The starting design is a 67-residue minibinder that lays two helices against its target, a response regulator.

Target sequence: MNHATAHARILLVEDNDAIRLMTTDILSDEGYTVVAAEDAEVALQQLQNLPVFDLLLSDICLPGMNGRDLADNARVLYPSLPIVFMTGFAGAASARKDFLASGMRLLTKPFTLRDLLDTVRTSL

Starting design: MRSSSDIDQIFQLLLQLAARAAEKMRRLSREDPGNPSRRRYILREYWRRFRRIYEAFMEQLERSRSQ

Here is the predicted structure of the unmutated complex.
């Protein structure tokens, strides 16, 4: 009925183990279903699985394929998939030039718990 | 580990988790003063999360040293 429709599925892509664990815990406490991936290759595999994701939450700087390339590949599969990038200050400046359109948003590290939760909520 | 921004992010989240646990403790002290079990649960959960984060961070540092 009611709580089942409230569970958005989030693909979290973050190579830092501590940040990945904390972000997963925080989002799970809020009721989201979180699938975590440590790199873009694992994330691309997860994007093939059902049920589909409601949000891609990804670090821009990942080993191998960067988060921008990951997002482009995800949008080939799911053209309307909302995307939130997590990035450090230097990466944020570069990303703003490239990501101001089309349902992509930035979270600049370090972000607060409130910033994370508000951004995720408003992107869904 | 990519940089000081990841370190800053870890500590920012730890501070926020601590603040959130403290607020829950204060709220329970006001609303349910006769039930310490809920307050004990909040404290145990906070330390469990802190320990997981600490262990993940230490493992990351050890991997960096082995290179």
């Amino acid at each position: 009925m009611n709580h089942a429709t409230a569970h958005a599925r989030i693909l979290l892509v973050e190579d830092n183990d501590a940040i990945r664990l904390m972000t997963t815990d925080i989002l799970s406490d809020e009721g989201y279903t979180v699938v975590a991936a440590e790199d873009a290759e694992v994330a691309l595999q997860q994007l093939q699985n059902l049920p589909v994701f409601d949000l891609l939450l990804s670090d821009i700087c990942l080993p191998g394929m960067n988060g921008r390339d990951l997002a482009d590949n995800a949008r080939v599969l799911y053209p309307s998939l909302p995307i939130v990038f997590m990035t450090g200050f230097a990466g944020a400046a570069s990303a703003r030039k490239d990501f101001l359109a089309s349902g992509m948003r930035l979270l600049t590290k370090p972000f607060t718990l409130r910033d994370l939760l508000d951004t995720v909520r408003t992107s869904l | 580990m990519r940089s000081s921004s990841d370190i800053d992010q870890i500590f920012q989240l730890l501070l926020q988790l601590a603040a959130r646990a403290a607020e829950k403790m204060r709220r329970l002290s006001r609303e349910d003063p006769g039930n310490p079990s809920r307050r004990r649960y909040i404290l145990r959960e906070y330390w469990r999360r802190f320990r997981r984060i600490y262990e993940a961070f230490m493992e990351q540092l050890e991997r960096s040293r082995s290179q």

All structures and binding effects described here come from computation rather than measurement.

On the binder's first helix, Ile10, Leu13 and Leu14 gather around target Met22, joined by Ile53 from the second helix. Binder Gln9 lies against target Ile19 and the Lys109 to Phe111 loop, hydrogen bonding to the Phe111 backbone. Salt bridges surround this center: binder Arg2, Asp6, Arg20, Arg49, Arg52 and Arg63 pair with target Asp15, Lys109, Glu30, Asp29, Asp25 and Asp17, respectively. Each trial mutates the best design so far, called the parent.

## Trial 1

What does I10Y+L13I+R49N+I53L do? Predicted affinity is lower. Three mutations reshape the hydrophobic cluster around target Met22, and the fourth removes the charge paired with target Asp29. The variant cannot be placed reliably on the target, so the cause stays open.

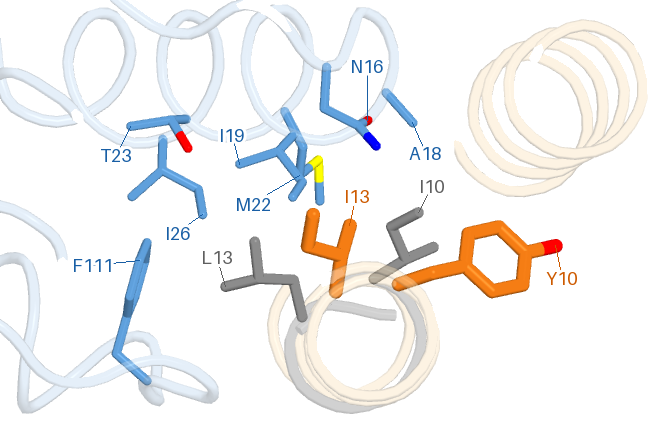
L13I and I10Y near target Ala18, Ile19 and Met22, with old side chains gray, new ones orange and target residues blue. Each close-up shows one of several predicted models, with close polar atoms joined by dashes; some don't hold up in repeat predictions, and the text doesn't count them.

## Trial 2

How does Q9I+R52H fare? It has lower predicted affinity. Isoleucine's side chain cannot hydrogen bond to target Phe111, and the mostly neutral histidine is a poor salt-bridge partner for target Asp25. Either could matter, but there is no dependable structure to check.

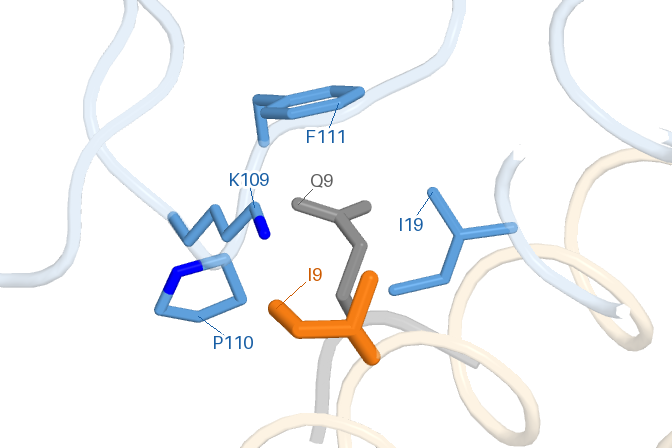
Q9I beside target Ile19, Lys109, Pro110 and Phe111.

## Trial 3

What follows from Q9E+Q12E? Predicted affinity drops. Both parent glutamines touch the target loop, Gln12 at target Thr112. Glutamate has a similar shape but adds charge and cannot donate a hydrogen bond, which may suit this loop poorly. The new contacts are uncertain.

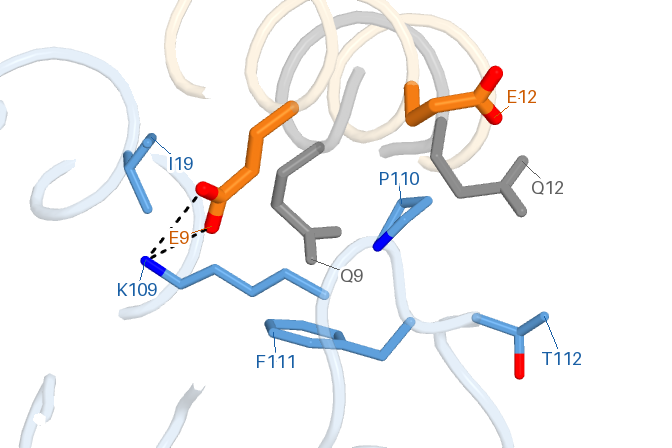
Q9E and Q12E along target Lys109 to Thr112.

## Trial 4

Does Q9R+R52S change anything? Yes, predicted affinity is lower. Arginine may be unwelcome beside the positive target Lys109, and serine gives up the salt bridge to target Asp25. No trustworthy complex emerges to test either idea.

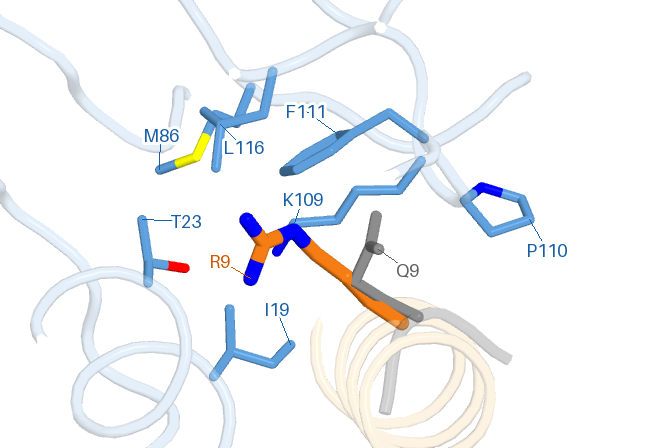
Q9R, overlaid on the parent's pose, near target Ile19, Lys109 and Phe111.

## Trial 5

What is the effect of I42V+I53M? Predicted affinity is about the same. Binder position 42 has no lasting target contact with either side chain. Met53 keeps the contact with target Met22 and also reaches Asp25, to no evident benefit. The starting design remains the parent.

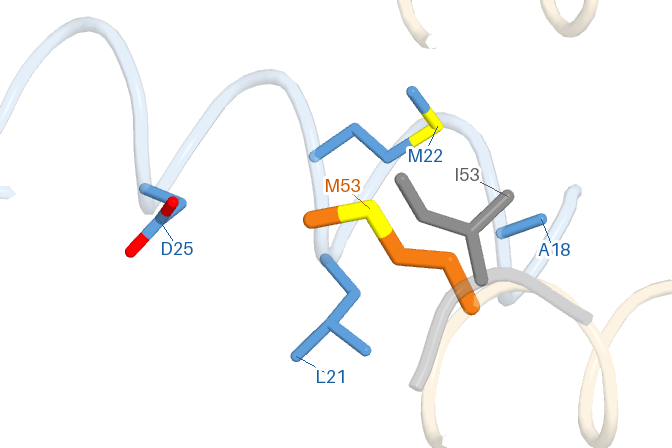
I53M beside target Leu21, Met22 and Asp25.

## Trial 6

How does R2K+Q16G compare with the parent? Predicted affinity is far higher, and both mutations are carried forward. In a binder loop, Arg2 pairs only with target Asp15, whereas Lys2 engages target Glu14, Asp15 and Asp59 and hydrogen bonds to the Cys61 backbone. Lysine's compact charged tip may fit this acidic cluster well.

On the first helix, Gln16 rests against target Thr112 and Leu113, while Gly16 only grazes Leu113. Binder Leu13 also gains target Ile26, and binder Gln12 leaves Thr112, suggesting that the helix settles differently. Neither mutation can be credited alone.

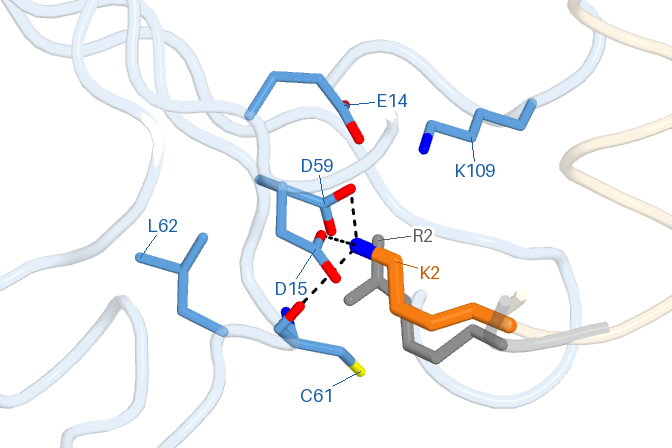
R2K among target Glu14, Asp15, Asp59 and Cys61.

## Trial 7

What happens with A21L? Predicted affinity is higher, and Leu21 joins the parent. Neither alanine nor leucine at this first-helix position holds a contact with the target, so direct contacts do not explain the gain. Neighboring binder Arg20 acquires a hydrogen bond to the target Ile26 backbone, and binder Lys2 is no longer close to the positive target Lys109, so the effect may be indirect.

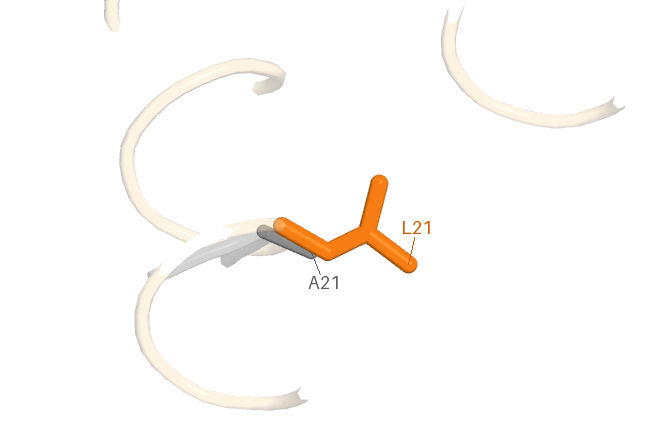
A21L, with no target residue near enough to draw.

## Trial 8

Where does K2I+L13F+R20H+I53W lead? To far lower predicted affinity. It replaces the binder residues that pair with target Asp15, Asp29 and Glu30, and puts large rings at two positions facing Met22. Lost charge pairing and crowding are both plausible, though the variant's placement is unresolved.

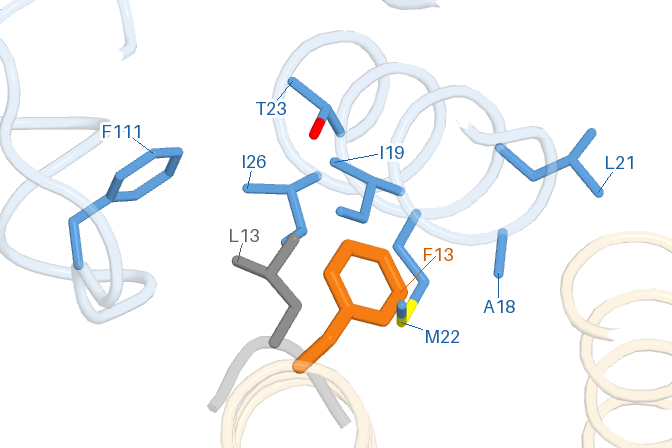
L13F, overlaid on the parent's pose, near target Ile19, Met22 and Ile26.

## Trial 9

What does Q9F do alone? Predicted affinity is far lower. Phenylalanine touches the same target residues as glutamine but loses the hydrogen bond to the Phe111 backbone. Other contacts slip too, including binder Leu17 with target Met22 and binder Arg20 with the target Ile26 backbone. Hydrophobic bulk apparently cannot replace glutamine's combination of fit and hydrogen bonding.

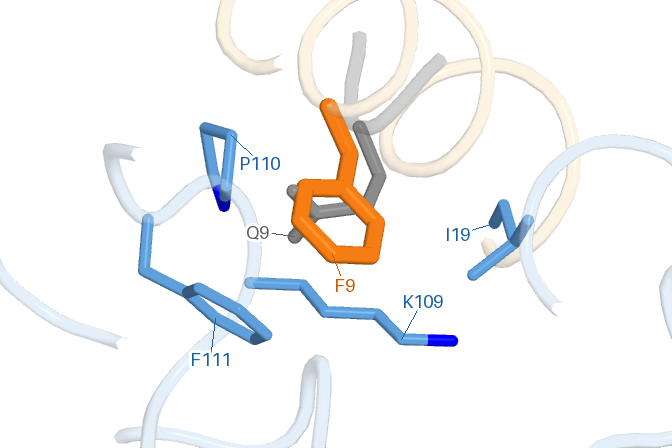
Q9F against target Ile19, Lys109, Pro110 and Phe111.

## Trial 10

And Q9F+L17I? This too has far lower predicted affinity than the parent. Binder Ile17 meets target Met22 and Ile26 just as leucine does, while Phe9 again lacks the backbone hydrogen bond, and binder Asp6 lets go of target Asn16. Given trial 9, Q9F is the likely cause.

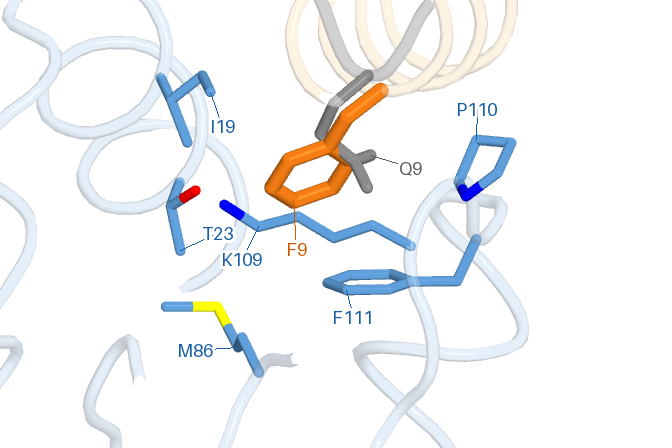
Q9F with target Ile19, Thr23, Met86 and Phe111.

## Trial 11

What comes of K2R+D6E+D8H+L13H? Predicted affinity falls sharply. Binder position 2 loses target Asp15 and Cys61, and position 8 loses Pro110, though Glu6 keeps the salt bridge to target Lys109. His13 adds a hydrogen bond to target Asp25 but sets a polar ring against the hydrophobic Met22 and Ile26. Several of these changes could share the blame.

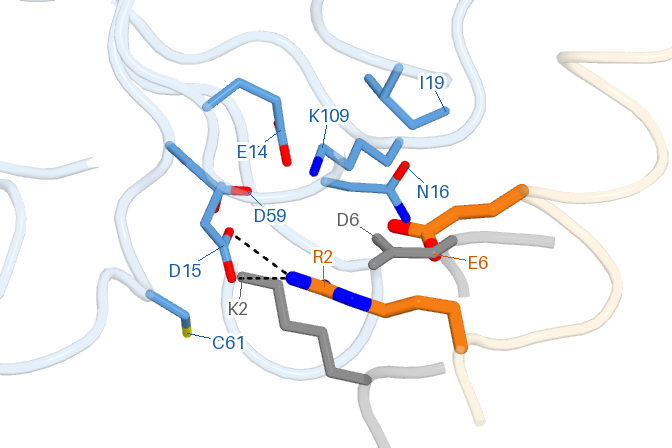
D6E and K2R near target Glu14, Asp15, Ile19 and Lys109.

## Trial 12

How does the design respond to Q9Y+Q60H? Its predicted affinity is much lower. Both parent glutamines make hydrogen bonds, Gln9 to target Phe111 and Gln60 to target Asn16. Rigid rings may fail to reproduce that geometry, but the modelled complex is too uncertain to tell.

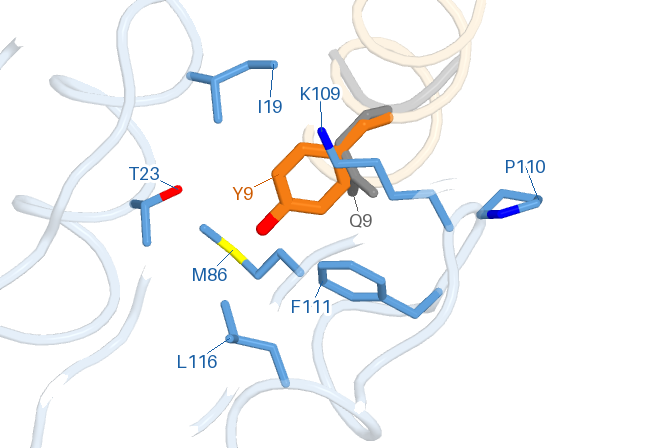
Q9Y near target Ile19, Lys109, Pro110 and Phe111.

## Trial 13

What about Q9F+R20Y+R52A+Q60L? Predicted affinity is far lower, and no clear binding arrangement is found. Q9F is already costly alone. The other mutations remove side chains that pair with target Asp29 and Glu30, rest on Leu21 and hydrogen bond to Asn16, but their separate effects are unknown.

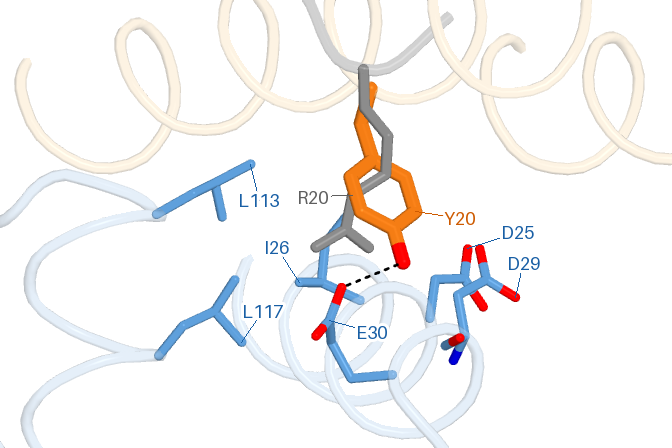
R20Y near target Ile26, Asp29, Glu30 and Leu113.

## Trial 14

Does R49Y make a difference? It lowers predicted affinity. On the parent's second helix, Arg49 forms salt bridges with target Asp25 and Asp29. Tyrosine touches Asp25 and hydrogen bonds to it, but both bridges are gone. This acidic edge seems to prefer a positive charge to a neutral donor.

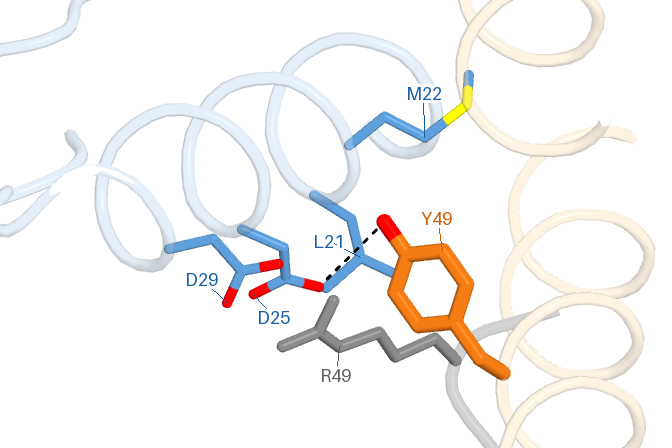
R49Y beside target Asp25 and Asp29.

## Trial 15

How does K2L+D6Y+Q9W+I10Y turn out? Predicted affinity is far lower. Binder Leu2 leaves the target, Tyr6 loses the salt bridge to target Lys109, and Tyr10 keeps target Met22 but loses Ala18 and Ile19. Trp9 retains the hydrogen bond to target Phe111, so that bond alone appears insufficient amid these losses.

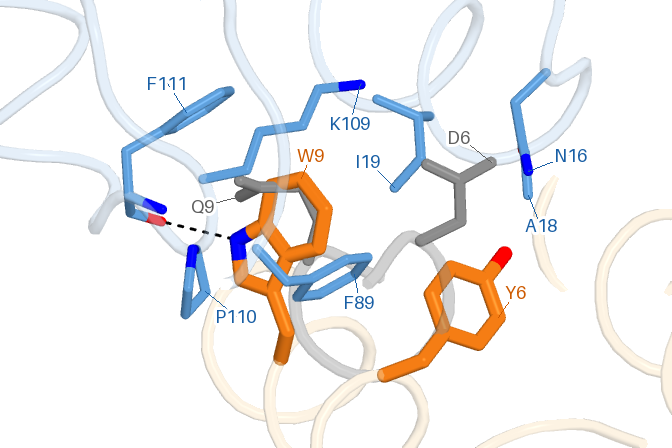
Q9W and D6Y near target Ile19, Lys109 and Phe111.

## Trial 16

What results from D8A+L17I+A56V+E59A? Predicted affinity is higher, and all four mutations enter the parent. On the second helix, Val56 keeps alanine's contacts with target Asp17 and Ala18 and adds Leu21, while E59A removes a negative charge near Asp17. Binder Gln60 gains a hydrogen bond to the target Ala18 backbone, and binder Ala8 and Ile17 preserve their predecessors' contacts. Fuller packing and less repulsion are plausible reasons, though no mutation is isolated.

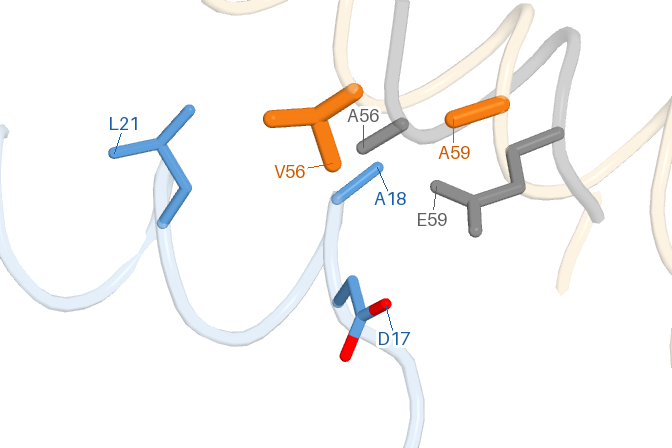
A56V and E59A beside target Asp17, Ala18 and Leu21.

## Trial 17

What does K2L do by itself? Predicted affinity is essentially unchanged, and the parent keeps Lys2. Leucine gives up the salt bridge to target Asp15 and merely brushes Asn16. That bridge therefore seems dispensable in this parent, a reason not to assign the gain in trial 6 to lysine alone.

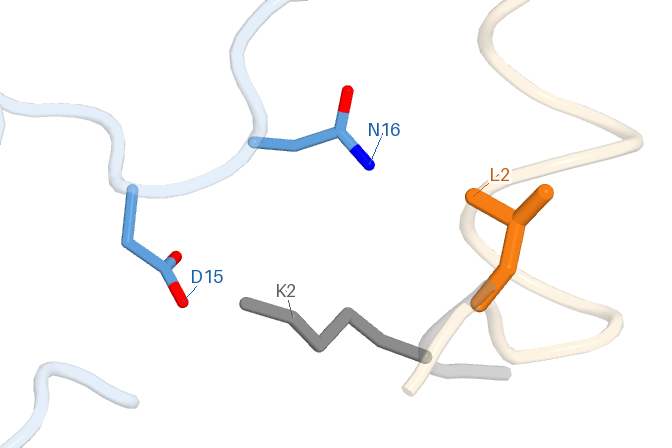
K2L near target Asp15 and Asn16.

## What the target wants

The best design comes from trial 16 and carries R2K+D8A+Q16G+L17I+A21L+A56V+E59A. Its predicted affinity is far higher than the starting design's, and its interface is modelled with confidence.

Final design: MKSSSDIAQIFQLLLGIAARLAEKMRRLSREDPGNPSRRRYILREYWRRFRRIYEVFMAQLERSRSQ

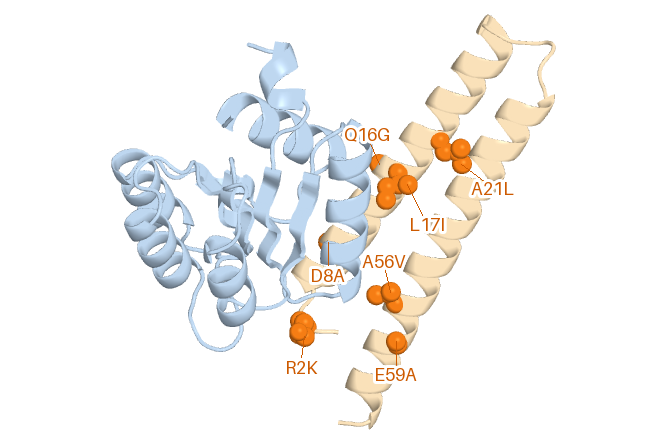
The final complex, with the target pale blue, the binder pale orange and side chains that differ from the start as orange spheres.

The predictions favor glutamine at binder position 9, hydrogen bonded to the target Phe111 backbone. Every variant replacing it has lower predicted affinity, although only phenylalanine is tested alone. They also favor aliphatic side chains at binder positions 10, 13, 14, 17, 53 and 56, covering target Ala18, Ile19, Leu21, Met22 and Ile26.

Around that patch, the favored design matches charges: binder Arg20 and Arg49 face the acidic edge at target Asp29 and Glu30, Arg63 faces target Asp17, and Asp6 faces target Lys109. Leucine at binder position 21 is favored without a direct contact, while Gly16 and neutral residues at 8 and 59 are supported only in combination. Position 2 accepts lysine or leucine.

The predictions argue against phenylalanine at binder position 9 and against giving up the charge at 49. More tentatively, since the evidence comes from combined mutations, they discourage ring side chains at 10, 13, 20 and 53.